# Side-chain replacements in an antibody Fv designed against a response regulator

The target is a response regulator transcription factor from Micrococcales.

Target sequence: MAAVRSHYEVLPGLTPREREILDHVVAGRTYGEIARTLVVSEKTVGSHISNMLRKTGAANRLDLFRLATRPVDGTPRPSS

Starting Fv, with heavy (HC) and light (LC) chains each numbered sequentially: VH: QVQLVQSGAEVKKPGASVKVSCKASGYTFTGGGMHWVRQAPGQGLEWIGKIIPYNGRTHFNQKFEDRATLTVDRSTSTVYMELSSLRSEDTAVYYCAKEDDRGMAYWGQGTTVTVSS VL: DIQMTQSPSSLSASVGDRVTITCRTSGNDYNNIAWYQQKPGKAPKLLIYNDDNLADAVPSRFSGSGSGTDYTLTISSLQPEDFATYYCQHLGSNYSTFGGGTKVEIK

A model of the two together, with the target as the first chain:
């Protein structure tokens, strides 16, 4: 329960659809699996993931996964 | 809604630096980046880079990576673009543009930078 | 990085003409293609995002299409206010590239 809450708190600005796709990405599903589950094309899934990378500044899918799965207090605080 | 207001025109000599500001007003925090794009006289649009105001992450066109710096002052909702080691070919109008879910939907008015001896 | 080849670089057309502008990417990826209109002395204006979605307040005579590496902006019936320069853009996750532009001139 606590780990599920943490992966949403560091990713502001995601749309509801992007958050839905992010759950599948965190679960380790392929673009094809996500596309079949959501009844969309792989291009659509890829576009949403690309938008998430763009909005968060994540360098790649692995970086996005790391951002999405960090604890609430997992990054160094910007105290200064 | 969202408005982007940029600093005024600059005239610089070769070798100098220029720092252009872009102040956002209205609703500014939805995620996504603040982009910088330039346009030399009679030429097309050239992407310089972006900064994610929320986390400070930056990405640059390789052409500018060694000379461009993007910073943000969150307290004033202002992004800055600094370009160093100016050359005459850096003469251009410099735009800031805010992305949202649709792309780069909001643009500043542009800042003319003239580099001449 | 994705390269964008936009064509033609310029065209002359009359009011009422159907205008087609093409943009070819160097690679096939999941990133979005956007289209912008720019008039002299003005900032670019977003027309089309995510390949084929019309931006707010953009007239329905503008449409975007394409897949893979080939993308098209179409103006179904050119109007006097449409004489401008048009740019395609690959808006990628961590990089962006503009096409070279297409100047649409009155004949």

All structures and effects described here come from comparing computational predictions of the interface, and none has been measured.

## 1. Replacements in CDR-H2

HC R57G/H59N is predicted to diminish binding sharply. In the starting design, HC R57 forms a salt bridge with target D63 and lies against target G57 and L67, while HC H59 hydrogen-bonds to the backbone of target G57. The mutant cannot be placed reliably on the target. Losing these contacts probably outweighs any relief of repulsion between HC R57 and nearby target R70.

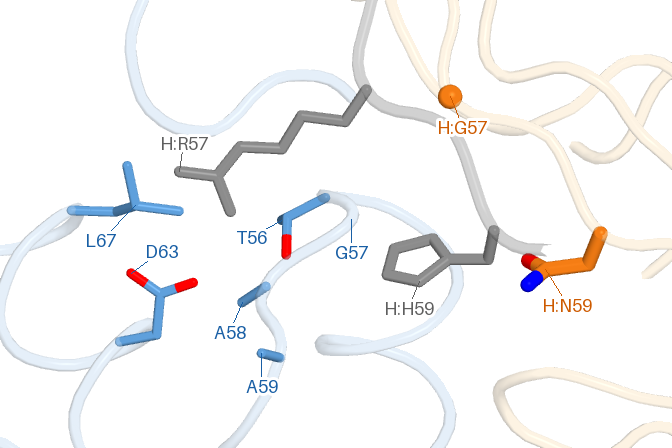
HC R57G/H59N near target G57, D63 and L67, with old side chains in gray, new ones in orange and target residues in blue. Each close-up shows one of several predicted models, with close polar atoms joined by dashes; the text counts only contacts that most of the models share.

## 2. Replacements in CDR-H1, H3 and L3

HC G32Y/E99F with LC S93N/N94W is a far poorer predicted binder than the starting design. Originally, HC E99 pairs with target R54, HC G32 shares a backbone hydrogen bond with target K55, and LC S93 and N94 meet target L53 and A59, respectively. No dependable complex emerges. Phenylalanine cannot preserve the salt bridge, and the added aromatic rings may crowd the interface.

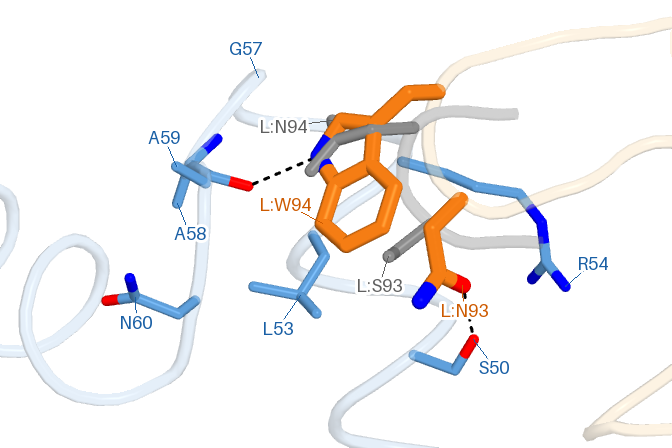
LC S93N/N94W beside target L53, R54 and A59.

## 3. Replacements in CDR-H1, L1 and L3

Combining HC G31K with LC N31D/S93A/N94K is predicted to be neutral. HC K31 reaches target G13, LC D31 gains a hydrogen bond to target S50, and LC A93 keeps the contact with target L53. However, LC K94 rests on target A59 without the asparagine's hydrogen bond, and HC G32 loses its bond to target K55. Gains and losses may cancel, and the replacements are not retained.

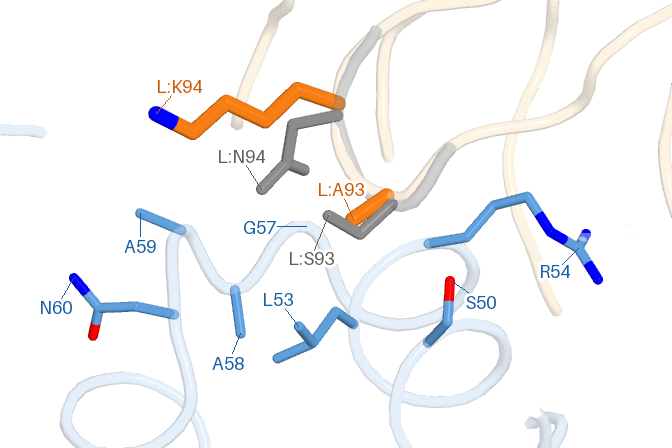
LC S93A/N94K alongside target L53 and A59.

## 4. Replacements in CDR-H3, L1 and L3

HC E99D/D100E with LC N31Y/S93W is predicted to be deleterious. Its position on the target is uncertain, so any explanation rests on the old contacts. Aspartate keeps the charge of HC E99 but may fall short of target R54, and tryptophan may not fit where LC S93 meets target L53. The other two positions had only marginal contacts to lose.

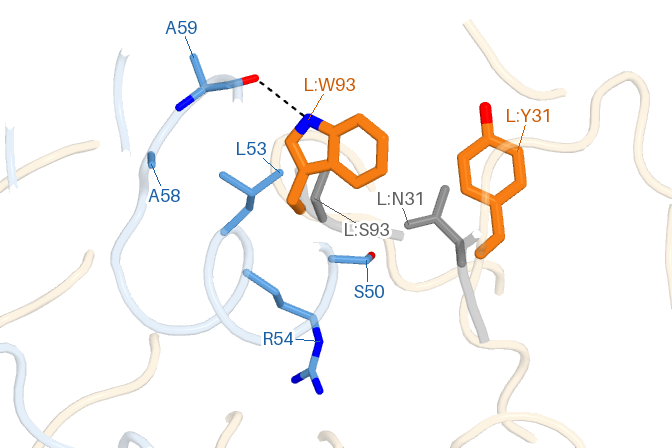
LC N31Y/S93W with target S50, L53 and R54.

## 5. Replacements in CDR-H3, L1 and L3

Predicted binding is essentially unchanged by HC D100N with LC Y30F/N31D/S93A. LC F30 stays against target K43 and G46 while exchanging target S47 for target Y31, which suggests that the tyrosine hydroxyl is dispensable. LC D31 again bonds to target S50, LC A93 still meets target L53, and HC N100 remains peripheral. The starting design is still the running best.

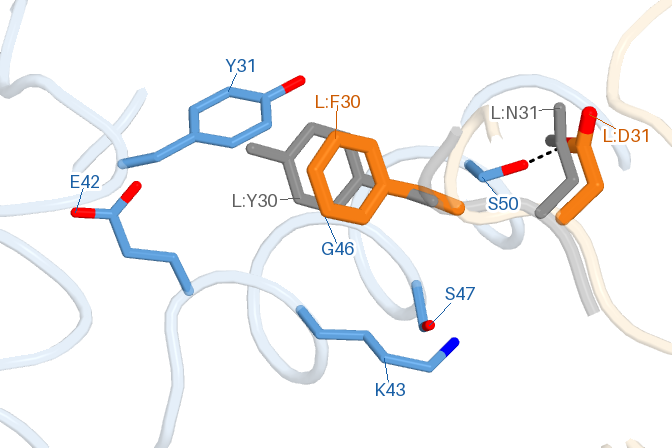
LC Y30F/N31D near target Y31, K43, G46 and S50.

## 6. Replacements in CDR-H2 and L3

Pairing HC R57G with LC N94G is predicted to be strongly deleterious. The glycines remove the side chains that bonded to target D63 and the backbone of target A59, and they may also loosen both loops. No reliable binding arrangement is found. The resemblance to mutant 1 implicates HC R57, although neither mutant changes it alone.

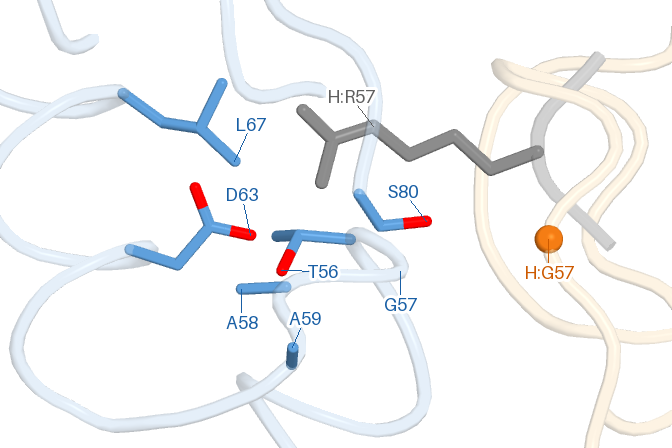
HC R57G with target G57, D63 and L67.

## 7. Replacements in CDR-H1 and L3

HC G32K with LC L91I gives a poorer predicted binder. In the running best, HC G32 bonds backbone to backbone with target K55, and LC L91 lies against target R54. A lysine could be repelled by this basic patch, and the branching of isoleucine could disturb packing, but the modelled complex is too uncertain to distinguish these explanations.

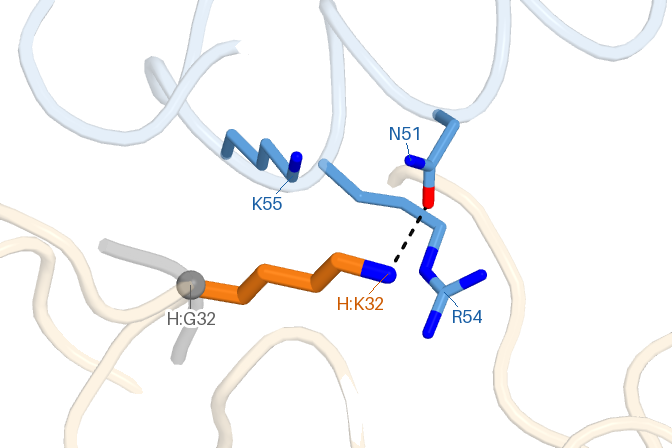
HC G32K beside target N51, R54 and K55.

## 8. Replacements in CDR-H1, L1 and L3

HC G33P with LC Y30F/N31D/N94K is predicted to boost binding. HC P33 packs against target K55, whereas the glycine had no persistent contact, although the neighbouring HC G32 loses its hydrogen bond. LC F30 contacts target Y31, K43 and G46 and makes a backbone hydrogen bond with target S47. LC D31 bonds to target S50, and LC K94 rests on target A59.

Proline offers a nonpolar ring and may stiffen the loop. It is also the only replacement absent from neutral mutants 3 and 5, but the LC combination is new too, so the gain belongs to the set. All four replacements enter the running best.

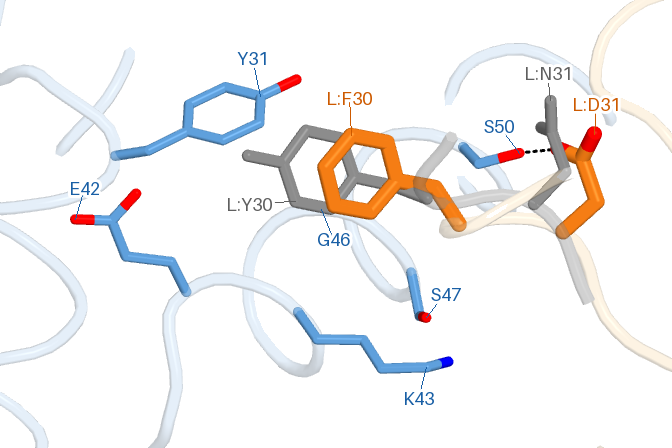
LC Y30F/N31D among target Y31, K43, S47 and S50.

## 9. Replacements in CDR-H2 and L3

Relative to mutant 8, HC K50Y with LC L91W is predicted to diminish binding. Both rings lie against target R54, which the leucine already contacted and the lysine only grazed. Meanwhile, LC D31 and N32 give up hydrogen bonds to target S50 and N51 for others with target K43 and S47. The extra bulk may shift CDR-L1 into a less favorable position.

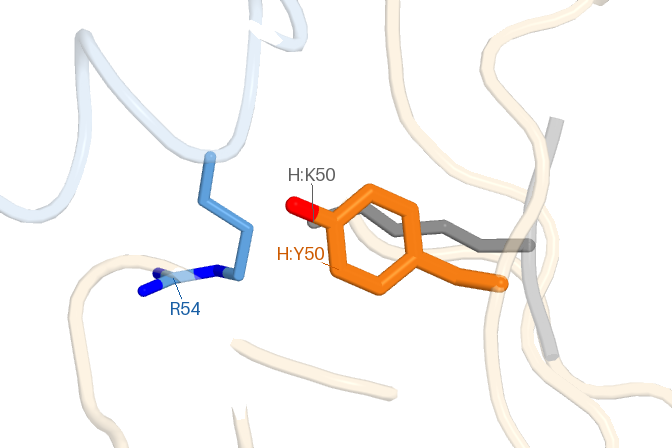
HC K50Y next to target R54.

## 10. Replacements in CDR-H2, L1 and L3

A much poorer predicted binder results from HC K50W/R57L with LC N32D/L91R. Leucine cannot reproduce the salt bridge from HC R57 to target D63, and LC R91 brings positive charge to a site facing target R54. The hydrogen bond from LC N32 to target N51 may also suffer, and HC W50 adds bulk. Without a trustworthy model of the complex, these causes remain conjectural.

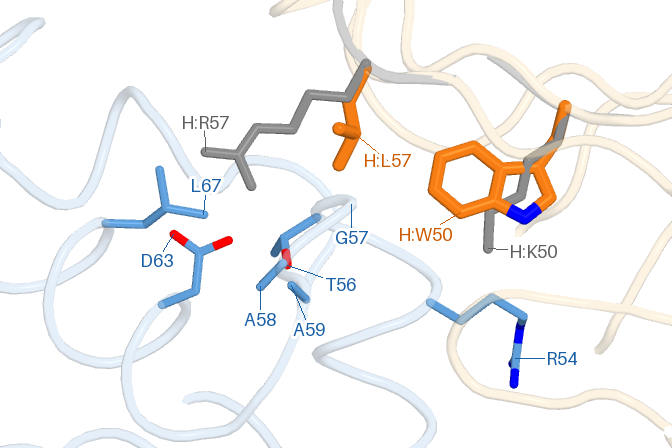
HC K50W/R57L superimposed on the earlier design's pose, near target R54, D63 and L67.

## 11. Replacements in CDR-H1, H2 and L3

HC G31R/Y54A/R57I with LC G92A is predicted to be deleterious. HC A54 loses the tyrosine's packing against target L11 and P12. HC I57 still touches target G57, but lacks the arginine's hydrogen bond there, its salt bridge to target D63 and its contact with target L67. LC A92 changes little. New contacts from HC R31 to target G13 and from HC D101 to target K55 apparently fail to compensate.

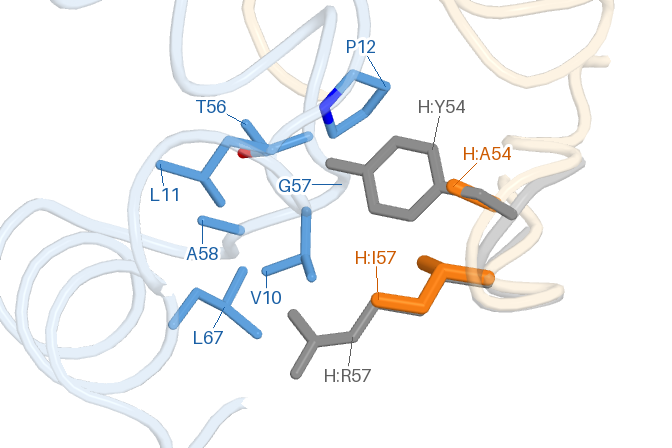
HC Y54A/R57I with target L11, P12, G57 and L67.

## 12. Replacements in CDR-H2 and L1

Together, HC I52E and LC N32G are predicted to diminish binding greatly. In the running best, HC I52 covers target T56 and G57, and LC N32 hydrogen-bonds to target N51. The mutant adopts no well-defined position on the target. Burying a carboxylate where a hydrophobic side chain sat is a plausible cost, perhaps compounded by a more flexible CDR-L1.

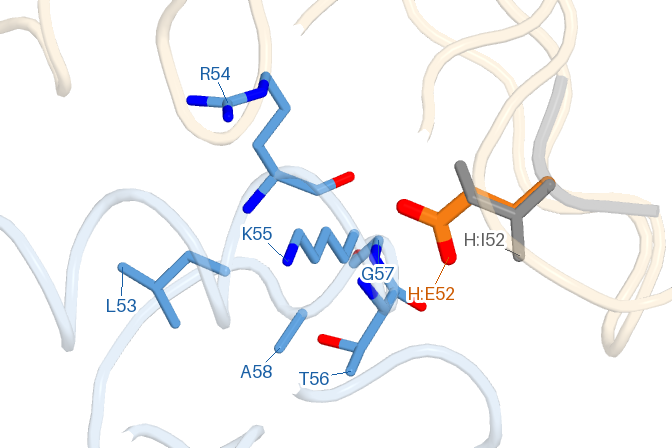
HC I52E overlaid on the earlier design's pose, beside target T56 and G57.

## 13. Replacements in CDR-L1

LC D29P/N32V is predicted to be beneficial. LC P29 preserves a backbone hydrogen bond with target K43, while LC V32 gives up the bond to target N51 and only skims the surface. The new contacts arise elsewhere: LC N50 bonds to target N51, and target K43 gains a backbone hydrogen bond with LC D31 and a salt bridge with LC D51. The pair may therefore act by reshaping CDR-L1 and letting CDR-L2 approach. This mutant becomes the running best.

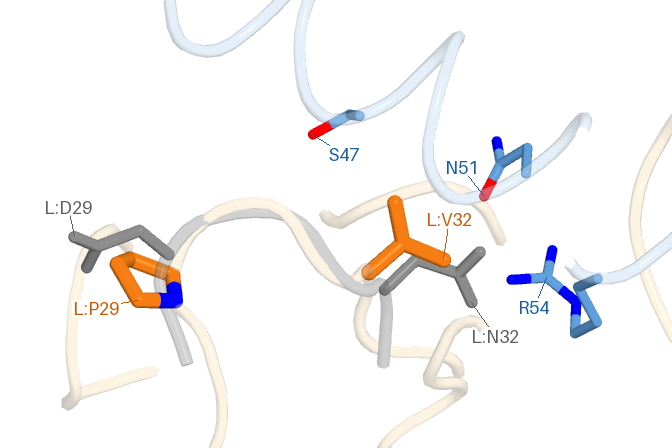
LC D29P/N32V with target S47, N51 and R54.

## 14. Replacements in CDR-H1, H2, H3 and L2

Against mutant 13, HC P33Q/K50Y/D101A with LC D51Y is a far poorer predicted binder. Each replacement alters an existing contact: HC P33, K50 and D101 lie against target K55, R54 and T15, respectively, and LC D51 pairs with target K43. Tyrosine cannot sustain that salt bridge, and alanine may not reach target T15. The new contacts cannot be modelled with confidence.

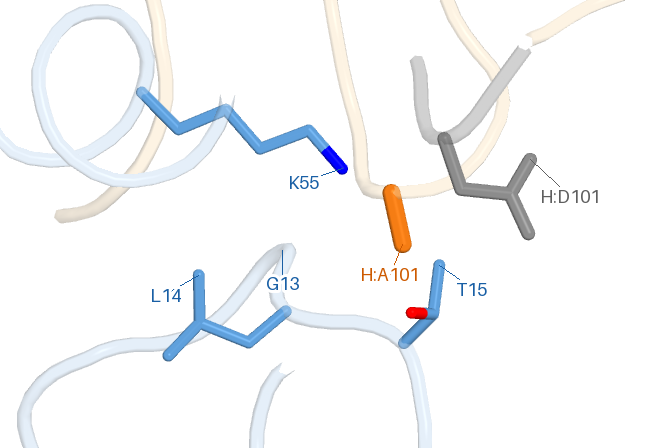
HC D101A near target G13, T15 and K55.

## 15. Replacements in CDR-H1 and H2

HC G31S/Y54N is predicted to be neutral. HC S31, like the glycine, only brushes target G13. HC N54 keeps contact with target P12 while losing target L11 and T56. An aromatic ring thus seems unnecessary here, perhaps because asparagine still reaches target P12, unlike the alanine of mutant 11. The running best is unchanged.

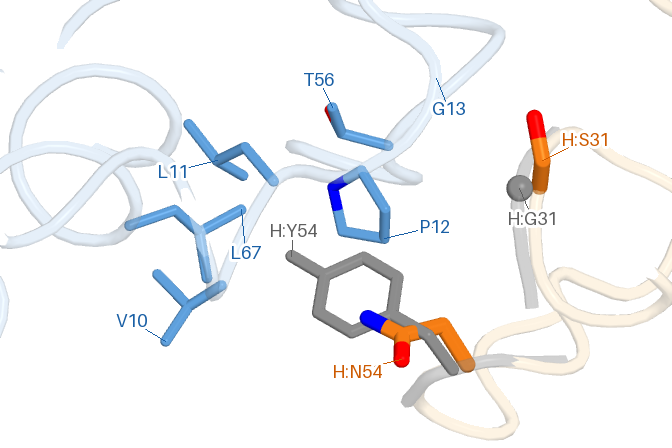
HC G31S/Y54N beside target L11, P12 and G13.

## 16. Replacements in CDR-H2, L1, L2 and L3

HC Y54F with LC P29A/N50S/G92N is predicted to diminish binding severely. HC F54 still covers target L11 and P12, and LC N92 remains marginal. However, LC A29 and S50 lose the hydrogen bonds to target K43 and N51, LC F30 loses its contacts with target K43 and S47, and HC K50 no longer packs against target R54. This pattern suggests a broad loosening of the LC side of the interface.

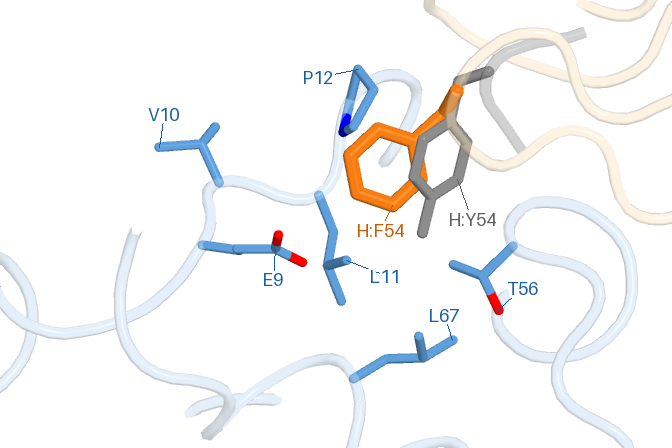
HC Y54F with target L11, P12 and T56.

## The resulting design and the target's preferences

The best design overall is mutant 13, which carries HC G33P and LC D29P/Y30F/N31D/N32V/N94K. It is a far better predicted binder than the starting Fv, although its interface is modelled with only moderate confidence.

Final sequence: VH: QVQLVQSGAEVKKPGASVKVSCKASGYTFTGGPMHWVRQAPGQGLEWIGKIIPYNGRTHFNQKFEDRATLTVDRSTSTVYMELSSLRSEDTAVYYCAKEDDRGMAYWGQGTTVTVSS VL: DIQMTQSPSSLSASVGDRVTITCRTSGNPFDVIAWYQQKPGKAPKLLIYNDDNLADAVPSRFSGSGSGTDYTLTISSLQPEDFATYYCQHLGSKYSTFGGGTKVEIK

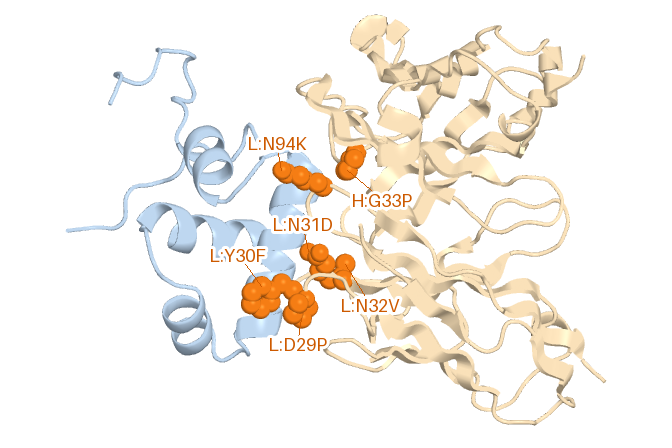
The final complex, with the target in pale blue, the binder in pale orange and side chains that differ from the start as orange spheres.

The predictions favor complementary charges: arginine at HC 57 for target D63, glutamate at HC 99 for target R54, and aspartate at LC 51 for target K43. Along target R54 to G57, they favor moderately sized nonpolar side chains, as in LC L91, HC P33 and HC I52. The helical face from target K43 to N51 is best served by an aromatic ring at LC 30 and hydrogen-bonding groups at LC 31 and 50, supported by LC P29 and V32. HC 54 appears to accept tyrosine or asparagine, and LC 93 serine or alanine.

Because every mutant combines replacements, these preferences for individual positions remain inferences. With that caveat, the predictions argue against removing the salt bridges, placing a charge at HC 52, crowding target R54 and K55 with large rings or additional positive charge, and trimming the LC residues that hold target K43 and N51.